# Reading a nanobody's interface with a phage glutaredoxin

The starting design is a 116-residue nanobody modelled against a glutaredoxin from Caudoviricetes, with its CDR2 loop beside one of the target's loops and its CDR3 reaching across strands to a helix.

Target: MKDEFLIYSKVGCGYCDKLAALMSQHNIPHTKLTLGEDYTIDDFVEKFGRTTFPRVLFNEELVGGMRETAQYLVKHGYVTK

Starting design: EVQLVESGGGLVQAGGSLGLSCSASGLTVSTAIDGWYRQAPGKQREFVARILPSGKTEYADTVKGRFTISRDNAKNTVYLQMNSLKPEDTAVYYCSSLKLFGSRYWGQGTLVTVSS

In silico complex, binder last:
């Protein structure tokens, strides 16, 4: 499996949960990572800066947050609408 | 330099068991997403199992209940225990590690052949 989204999330992130659910519903390969369980806040800030959740990568490239990822999915035909 | 070296592949009878190992150097498996993928002749490489830094595991539906991924952080090694093997499990098995905030790395693969 060579095309995969990574969702950097945290407990209580509604947008993170909605995005993961959308990807599961459409059979889009993804992995959701949870702050404090899978990575540290220091690593997150070093990579992304002080910013909001989620942060989403596709094939190691930054897509953005929820809005940017939803736009990406529509533009590239993963979902319609 | 990152290296992933698989071992443990071979020929096994249907219904048998086989354990695969993936020894890593140049990255730390405990802080990566580690996994196993397989590719049968004429087919696309498919996901088999993964283990997250948290220790959470995920499996393809086709192997659930038969395969177990695990990790030994002290040895920097990832394992795949394959039980109740079927001829359909015949494939080259690849170890993979994805550094968080970094790149994905692959081993060269180890062949598993399950004879009926």
């Amino acid at each position: 499996m060579k095309d995969e989204f990574l969702i950097y999330s945290k407990v209580g992130c509604g947008y993170c949960d909605k995005l993961a659910a959308l990807m599961s519903q459409h059979n889009i390969p993804h992995t959701k990572l949870t702050l404090g369980e899978d990575y540290t806040i220091d690593d997150f800030v070093e990579k992304f800066g002080r910013t909001t959740f989620p942060r989403v990568l596709f094939n190691e490239e930054l897509v953005g947050g929820m809005r940017e990822t939803a736009q990406y999915l529509v533009k590239h035909g993963y979902v319609t609408k | 330099e990152v290296q992933l070296v698989e071992s443990g592949g071979g020929l096994v009878q249907a219904g048998g068991s086989l354990g695969l190992s993936c020894s890593a150097s140049g990255l730390t498996v405990s802080t990566a997403i580690d996994g196993w993928y397989r590719q049968a002749p004429g087919k696309q490489r498919e996901f088999v199992a993964r283990i997250l830094p948290s220790g959470k595991t995920e499996y393809a539906d086709t192997v659930k209940g038969r395969f177990t991924i695990s990790r030994d952080n002290a040895k920097n090694t990832v394992y795949l225990q394959m039980n109740s093997l079927k001829p359909e499990d015949t494939a080259v098995y690849y170890c993979s590690s994805l550094k968080l905030f970094g790149s994905r790395y692959w081993g060269q693969g180890t062949l598993v052949t399950v004879s009926s």

Every structure here is computed, and every verdict on binding comes from assessing those models, with nothing measured. Numbering is sequential along each chain, not an antibody scheme.

In CDR3, F101 lies against the target's Y8, Y39, D43, F44, K47 and F48, while L98 touches target L6. The binder's I33, L52 and L100 meet target L33. Binder R50 and R104 form salt bridges with target E4, and binder S54 hydrogen-bonds to target D38.

Each step changes the baseline, meaning the best design so far, and is compared with it.

## Step 1: R50K+S103Y

Q: Tell me plainly whether R50K+S103Y helps or harms binding.

A: It helps, in the prediction, and becomes the baseline. In CDR2, K50 keeps the salt bridge to target E4 and adds hydrogen bonds to target T31 and the H30 backbone. In CDR3, Y103 rests on target E60, which serine only grazed, although binder R104 loses its backbone bond there. Either change could be responsible.

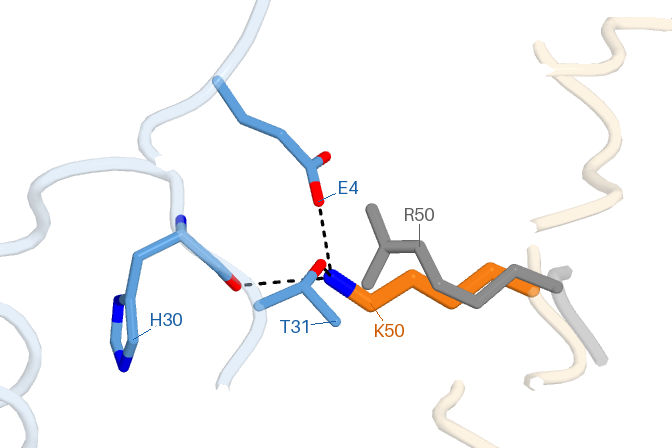
R50K beside target E4, H30 and T31, with the old side chain gray, the new one orange and target residues blue. These views use one predicted model apiece and draw its polar contacts as dashes; the discussion ignores those that don't recur across predictions.

## Step 2: L98I+F101L

Q: Should L98I+F101L go into the affinity-maturation round?

A: No; it seems to undermine predicted binding. I98 still touches target L6, but L101 retains only target D43 and K47, losing the aromatic neighbours and the backbone bond to Y8. Leucine probably cannot cover what the ring did, though L98I may contribute.

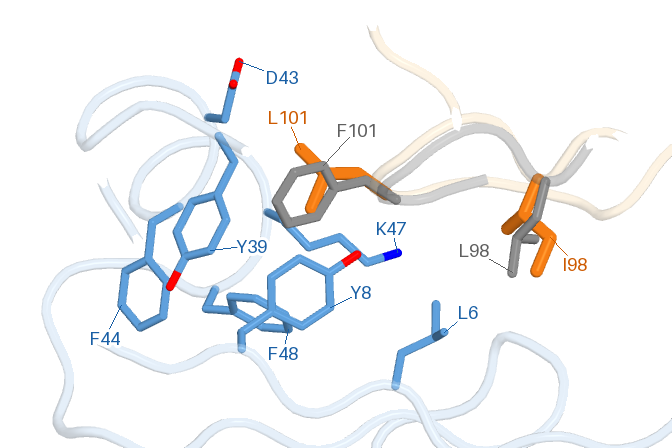
F101L and L98I with target L6, Y8, D43, K47 and F48.

## Step 3: K50M+S54E+R104M

Q: How does K50M+S54E+R104M compare with the baseline in affinity?

A: It is predicted to fall far short, with no reliable binding arrangement. The methionines remove the positive charges paired with target E4 and, for R104, D3. Glutamate also replaces the serine bonded to target D38. Lost attraction and new repulsion are both plausible on this acidic surface.

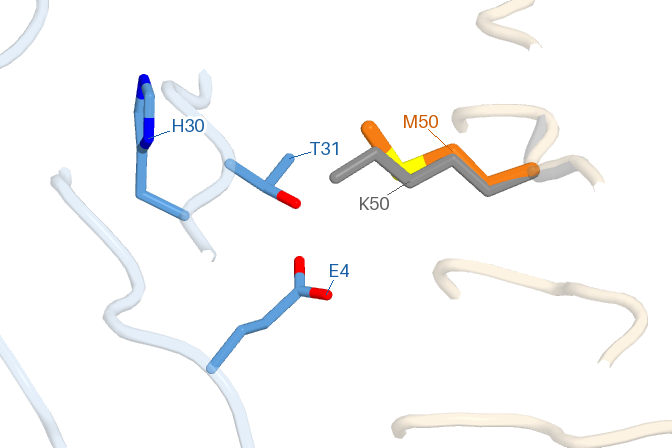
K50M laid onto the earlier design's pose, near target E4, H30 and T31.

## Step 4: L52M

Q: Does L52M help or harm binding?

A: It harms predicted binding. In this baseline, CDR2's L52 touches target T31; methionine keeps that contact and also reaches target L33. The contacts do not explain the loss, so touching more is no guarantee of improvement.

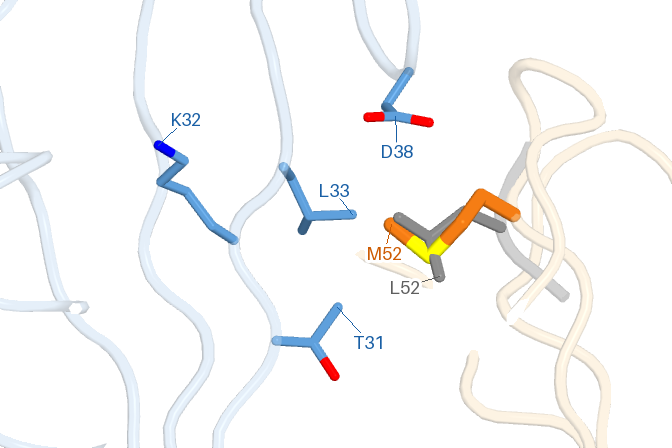
L52M with target T31, K32, L33 and D38.

## Step 5: L52F+G102K+Y103L

Q: Should L52F+G102K+Y103L go forward?

A: No; predicted binding drops sharply, and the model cannot place the binder with confidence. A bulky ring replaces the leucine against target T31, while CDR3 loses a flexible glycine and the tyrosine lying on target E60. Crowding or a distorted loop could be at fault.

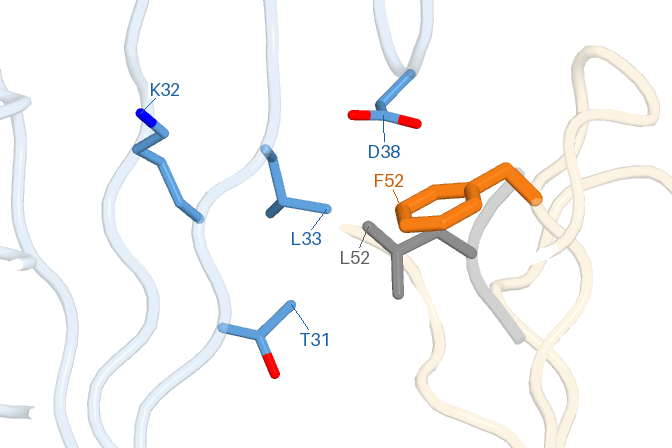
L52F with target T31, K32, L33 and D38.

## Step 6: S54R+L98V+F101D

Q: How does the affinity of S54R+L98V+F101D compare with the baseline's?

A: It is expected to be far weaker, and no dependable complex emerges. Aspartate puts a negative charge where a ring lay among target Y8, F48 and the acidic D43. That looks costly, but the serine bonded to target D38 also goes, and the side chain on target L6 shrinks.

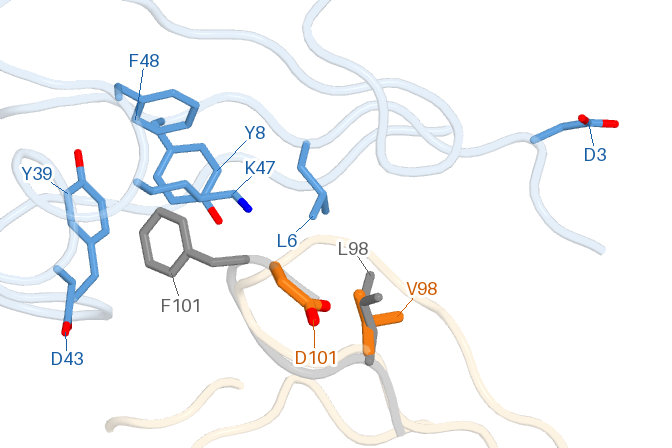
F101D and L98V with target L6, Y8, D43, K47 and F48.

## Step 7: L52S

Q: Plainly, does L52S help or harm?

A: It helps predicted binding and is carried forward. Serine trades leucine's contact with target T31 for a hydrogen bond to target D38, and the binder shifts. Binder S54 now bonds to the backbone of target E37, and binder I33 moves from T31 to D38. K50 loses its links to target E4 and H30. A small polar side chain apparently lets CDR2 settle against the acidic loop, outweighing those losses.

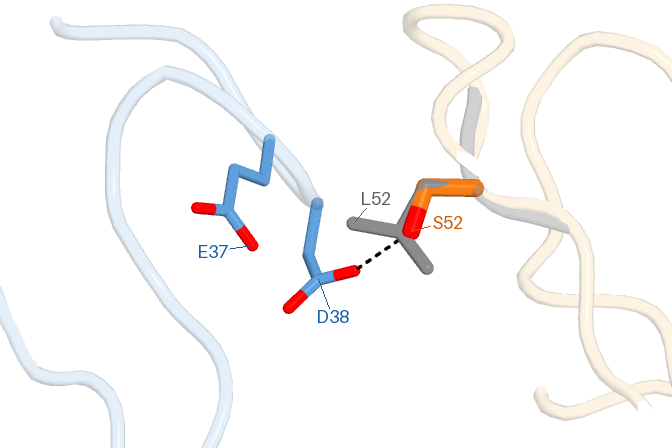
L52S near target E37 and D38, with the old binder laid onto the new pose.

## Step 8: F101L+Y103H+R104H

Q: Should F101L+Y103H+R104H go into affinity maturation?

A: No; predicted binding suffers badly, leaving no trustworthy pose. In the shifted baseline, F101 touches target Y8, D43, K47, F48 and L57, Y103 touches target M1, N59 and E60, and R104 bonds to target E4 and T31. All are replaced at once, and histidine, shorter and mostly neutral, is probably a poor substitute for arginine.

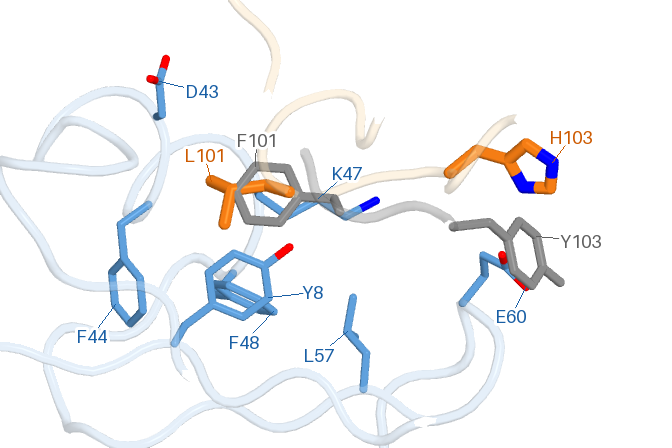
F101L and Y103H with target Y8, K47, F48, L57 and E60.

## Step 9: S52Y+L100D+R104S

Q: Where does S52Y+L100D+R104S stand against the baseline in affinity?

A: Far below it, by prediction, with the docking uncertain. Tyrosine displaces the serine bonded to target D38, aspartate replaces a leucine lying on target Y39 and D43, and the salt bridge from R104 to target E4 becomes impossible. Any of these could be damaging.

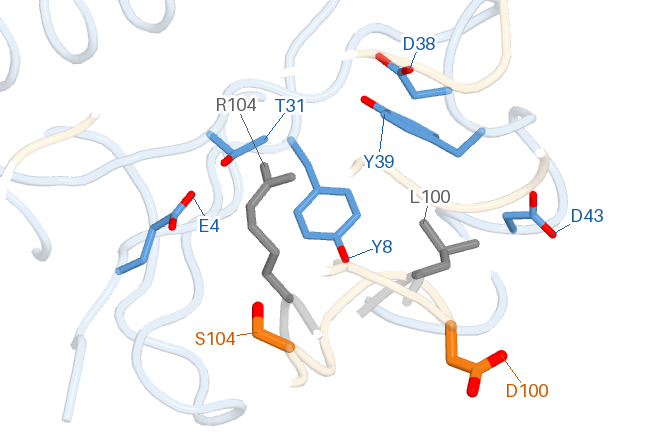
R104S and L100D with target E4, T31, Y39 and D43.

## Step 10: I33L+Y103P

Q: Tell me whether I33L+Y103P helps or harms binding.

A: Neither, really; predicted binding is about the same, and the baseline stays. In CDR1, isoleucine packed against target L33 and D38, whereas leucine only brushes T31 and D38. Proline keeps target E60 but gives up M1 and N59. The backbone bond to target Y8 passes from binder F101 to L100. Tyrosine's wider reach appears dispensable here.

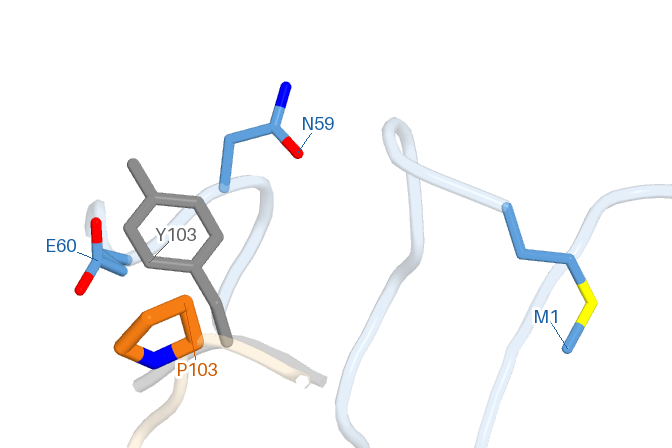
Y103P with target M1, N59 and E60.

## Step 11: S52L+Y103S

Q: Does S52L+Y103S belong in the maturation round?

A: No; it seems to weaken predicted binding. Restoring both starting residues shifts the pose again. L52 returns to target T31 and L33, and binder K50 regains target E4, but the bonds from S52 to target D38 and S54 to target E37 disappear. S103 hardly reaches target E60. This agrees with step 7, though both reversions may matter.

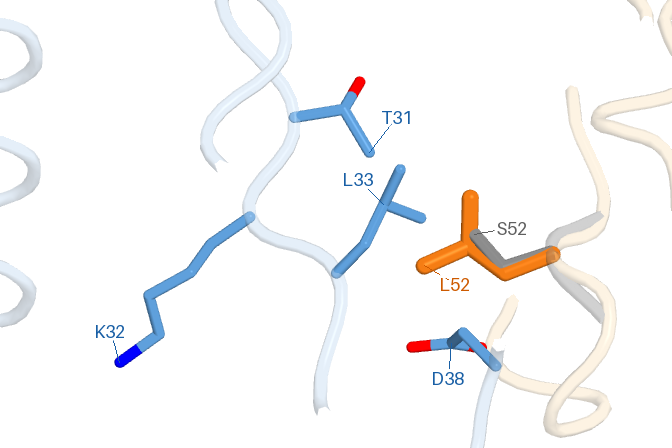
S52L near target T31, L33 and D38, with the old binder laid onto the new pose.

## Step 12: F101W

Q: I would like to know how F101W compares with the baseline in affinity.

A: It falls short in the prediction. Tryptophan keeps phenylalanine's contacts and adds target Y39 and F44, while binder L100 loses target D43. Perhaps the larger ring fits only by nudging its neighbour, but the contacts do not settle it.

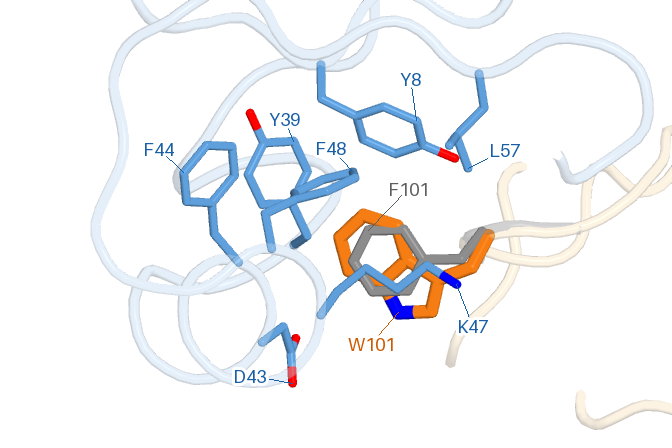
F101W with target Y8, Y39, D43, F44, K47, F48 and L57.

## Step 13: I33L+D34N+Y103P

Q: Does I33L+D34N+Y103P help or harm binding?

A: It helps predicted binding, and all three changes enter the baseline. Much as in step 10, binder L33 touches the target only lightly, P103 rests on target E60, and L100 takes over the bond to target Y8. The only sequence difference from that step is D34N in CDR1, which therefore earns the credit in this background. Neither residue at 34 makes steady target contact; removing a negative charge may ease the approach to an acidic surface, or steady the binder itself.

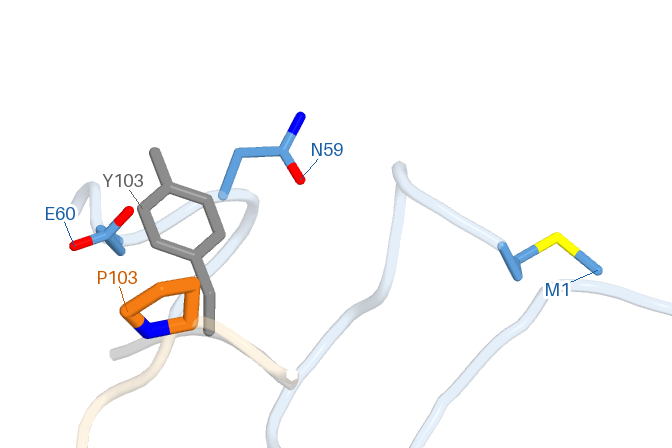
Y103P with target M1, N59 and E60.

## Step 14: L98M+F101R

Q: Should L98M+F101R be taken into maturation?

A: No; predicted binding is far poorer, with no convincing placement. L98 lay across target L6, T31 and L33, and F101 among target Y8, F48 and L57. Arginine might seem to suit target D43, but it brings charge into a largely nonpolar site flanked by target K47. Methionine's share is unknown.

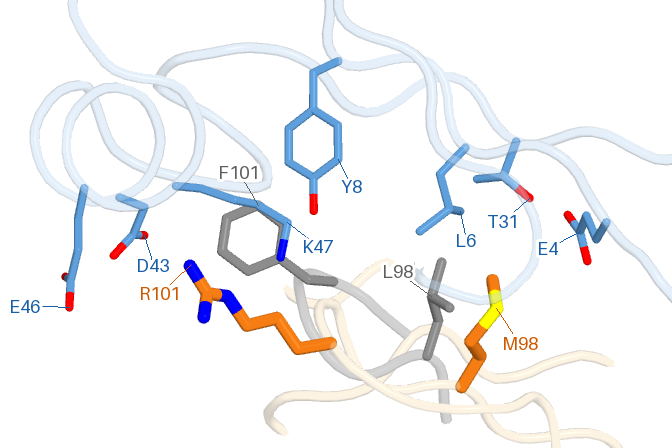
F101R and L98M with target L6, Y8, T31, D43 and K47.

## Step 15: L33E+S52N

Q: How does L33E+S52N measure up to the baseline in affinity?

A: It is predicted to fall far behind, and its position on the target is unresolved. Glutamate at binder position 33 adds negative charge near target D38, inviting repulsion. Asparagine can hydrogen-bond, but may be too large for serine's place beside target E37 and D38.

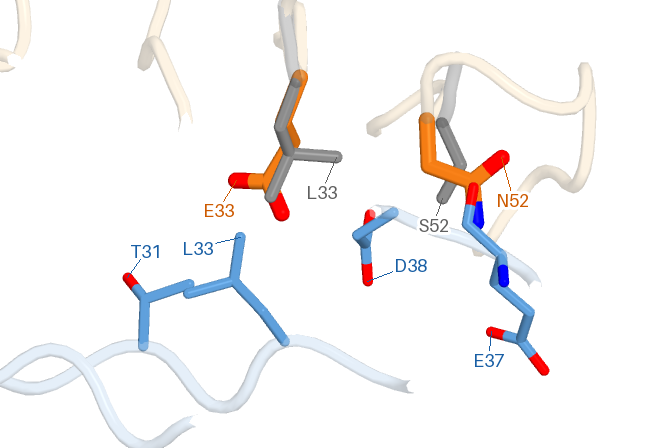
S52N and L33E laid onto the earlier design's pose, near target T31, L33, E37 and D38.

## Step 16: S52A+P53V+F101L

Q: Tell me plainly whether S52A+P53V+F101L helps or harms.

A: It harms predicted binding greatly. Alanine cannot make serine's bond to target D38, and binder S54 and K56 lose contacts with target E37, although V53 touches D38 as proline did. L101 holds only target K47. Weakening CDR2 and CDR3 together likely explains the size of the drop.

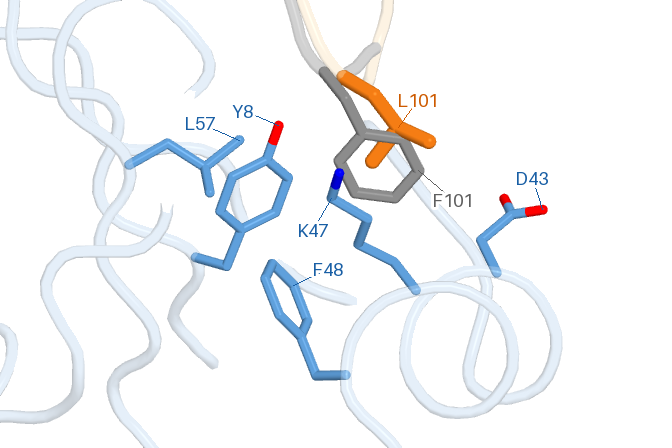
F101L with target Y8, D43, K47, F48 and L57.

## Step 17: S52G+L98I+L100M

Q: Should S52G+L98I+L100M go into the maturation round?

A: No; it appears to reduce predicted binding. M100 preserves leucine's contacts with target Y8, Y39 and D43. However, I98 loses target L33, and glycine gives up the bond to target D38. Small size alone may not suffice at position 52.

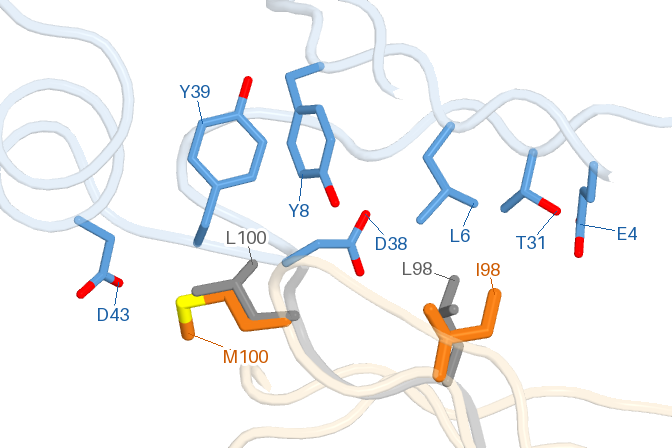
L100M and L98I with target L6, Y8, T31, Y39 and D43.

## Step 18: F101K

Q: How does F101K compare with the baseline in affinity?

A: It falls far short in the prediction, and no credible pose remains. Here the change stands alone. A thin, charged chain replaces the ring against target Y8, D43, K47, F48 and L57, probably leaving nonpolar surface uncovered and placing like charge near K47.

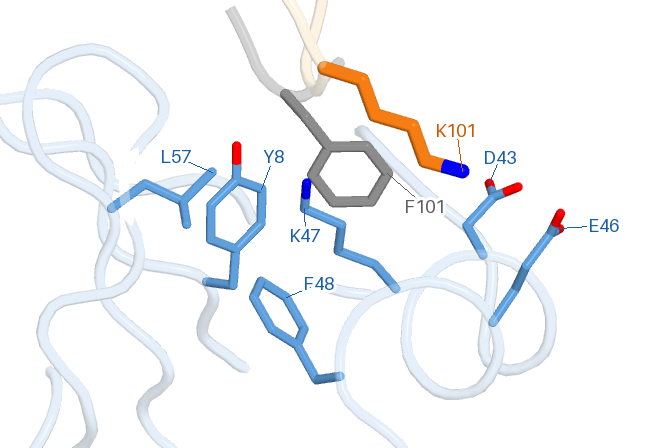
F101K laid onto the earlier design's pose, near target Y8, D43, K47, F48 and L57.

## The final design

The best design is the one from step 13, carrying I33L+D34N+R50K+L52S+S103P relative to the start. It is predicted to bind far better than the starting design, with a confidently modelled interface.

Final design: EVQLVESGGGLVQAGGSLGLSCSASGLTVSTALNGWYRQAPGKQREFVAKISPSGKTEYADTVKGRFTISRDNAKNTVYLQMNSLKPEDTAVYYCSSLKLFGPRYWGQGTLVTVSS

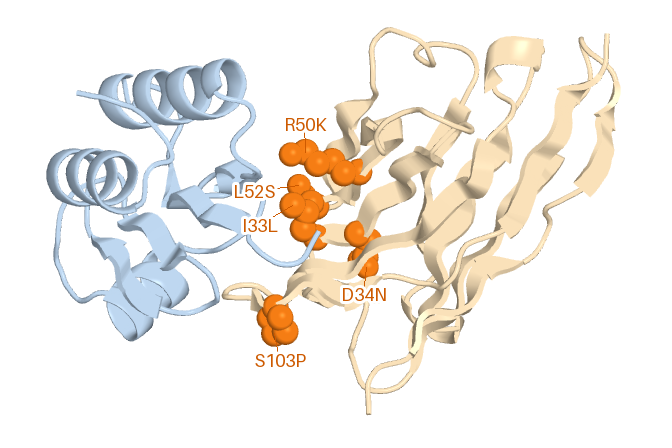
The whole final complex, with the target pale blue, the binder pale orange and side chains that differ from the start as orange spheres.

## What this target wants

The predictions favor phenylalanine at binder position 101, against target Y8, F48 and L57 and the helix residues D43 and K47. Tryptophan and lysine each do worse alone, and every combination replacing the ring also loses. Nearby, the best model keeps nonpolar L98 on the target's strands and L100 on target Y39 and D43, with its backbone bonded to Y8.

At the target's E37 and D38 loop, the predictions favor small hydrogen-bonding side chains, most clearly serine at binder position 52, accompanied by S54, P53 and a salt bridge from K56 to E37. Positive R104 pairs with target E4, though its value is never tested alone. Position 103 accepts tyrosine or proline beside target E60, and neutral asparagine is preferred to aspartate at binder position 34 in the background tested.

The models argue against bulk at 52, charge at 101 and, less certainly, new acidic residues facing this already acidic surface. They also show that added contacts need not improve predicted binding.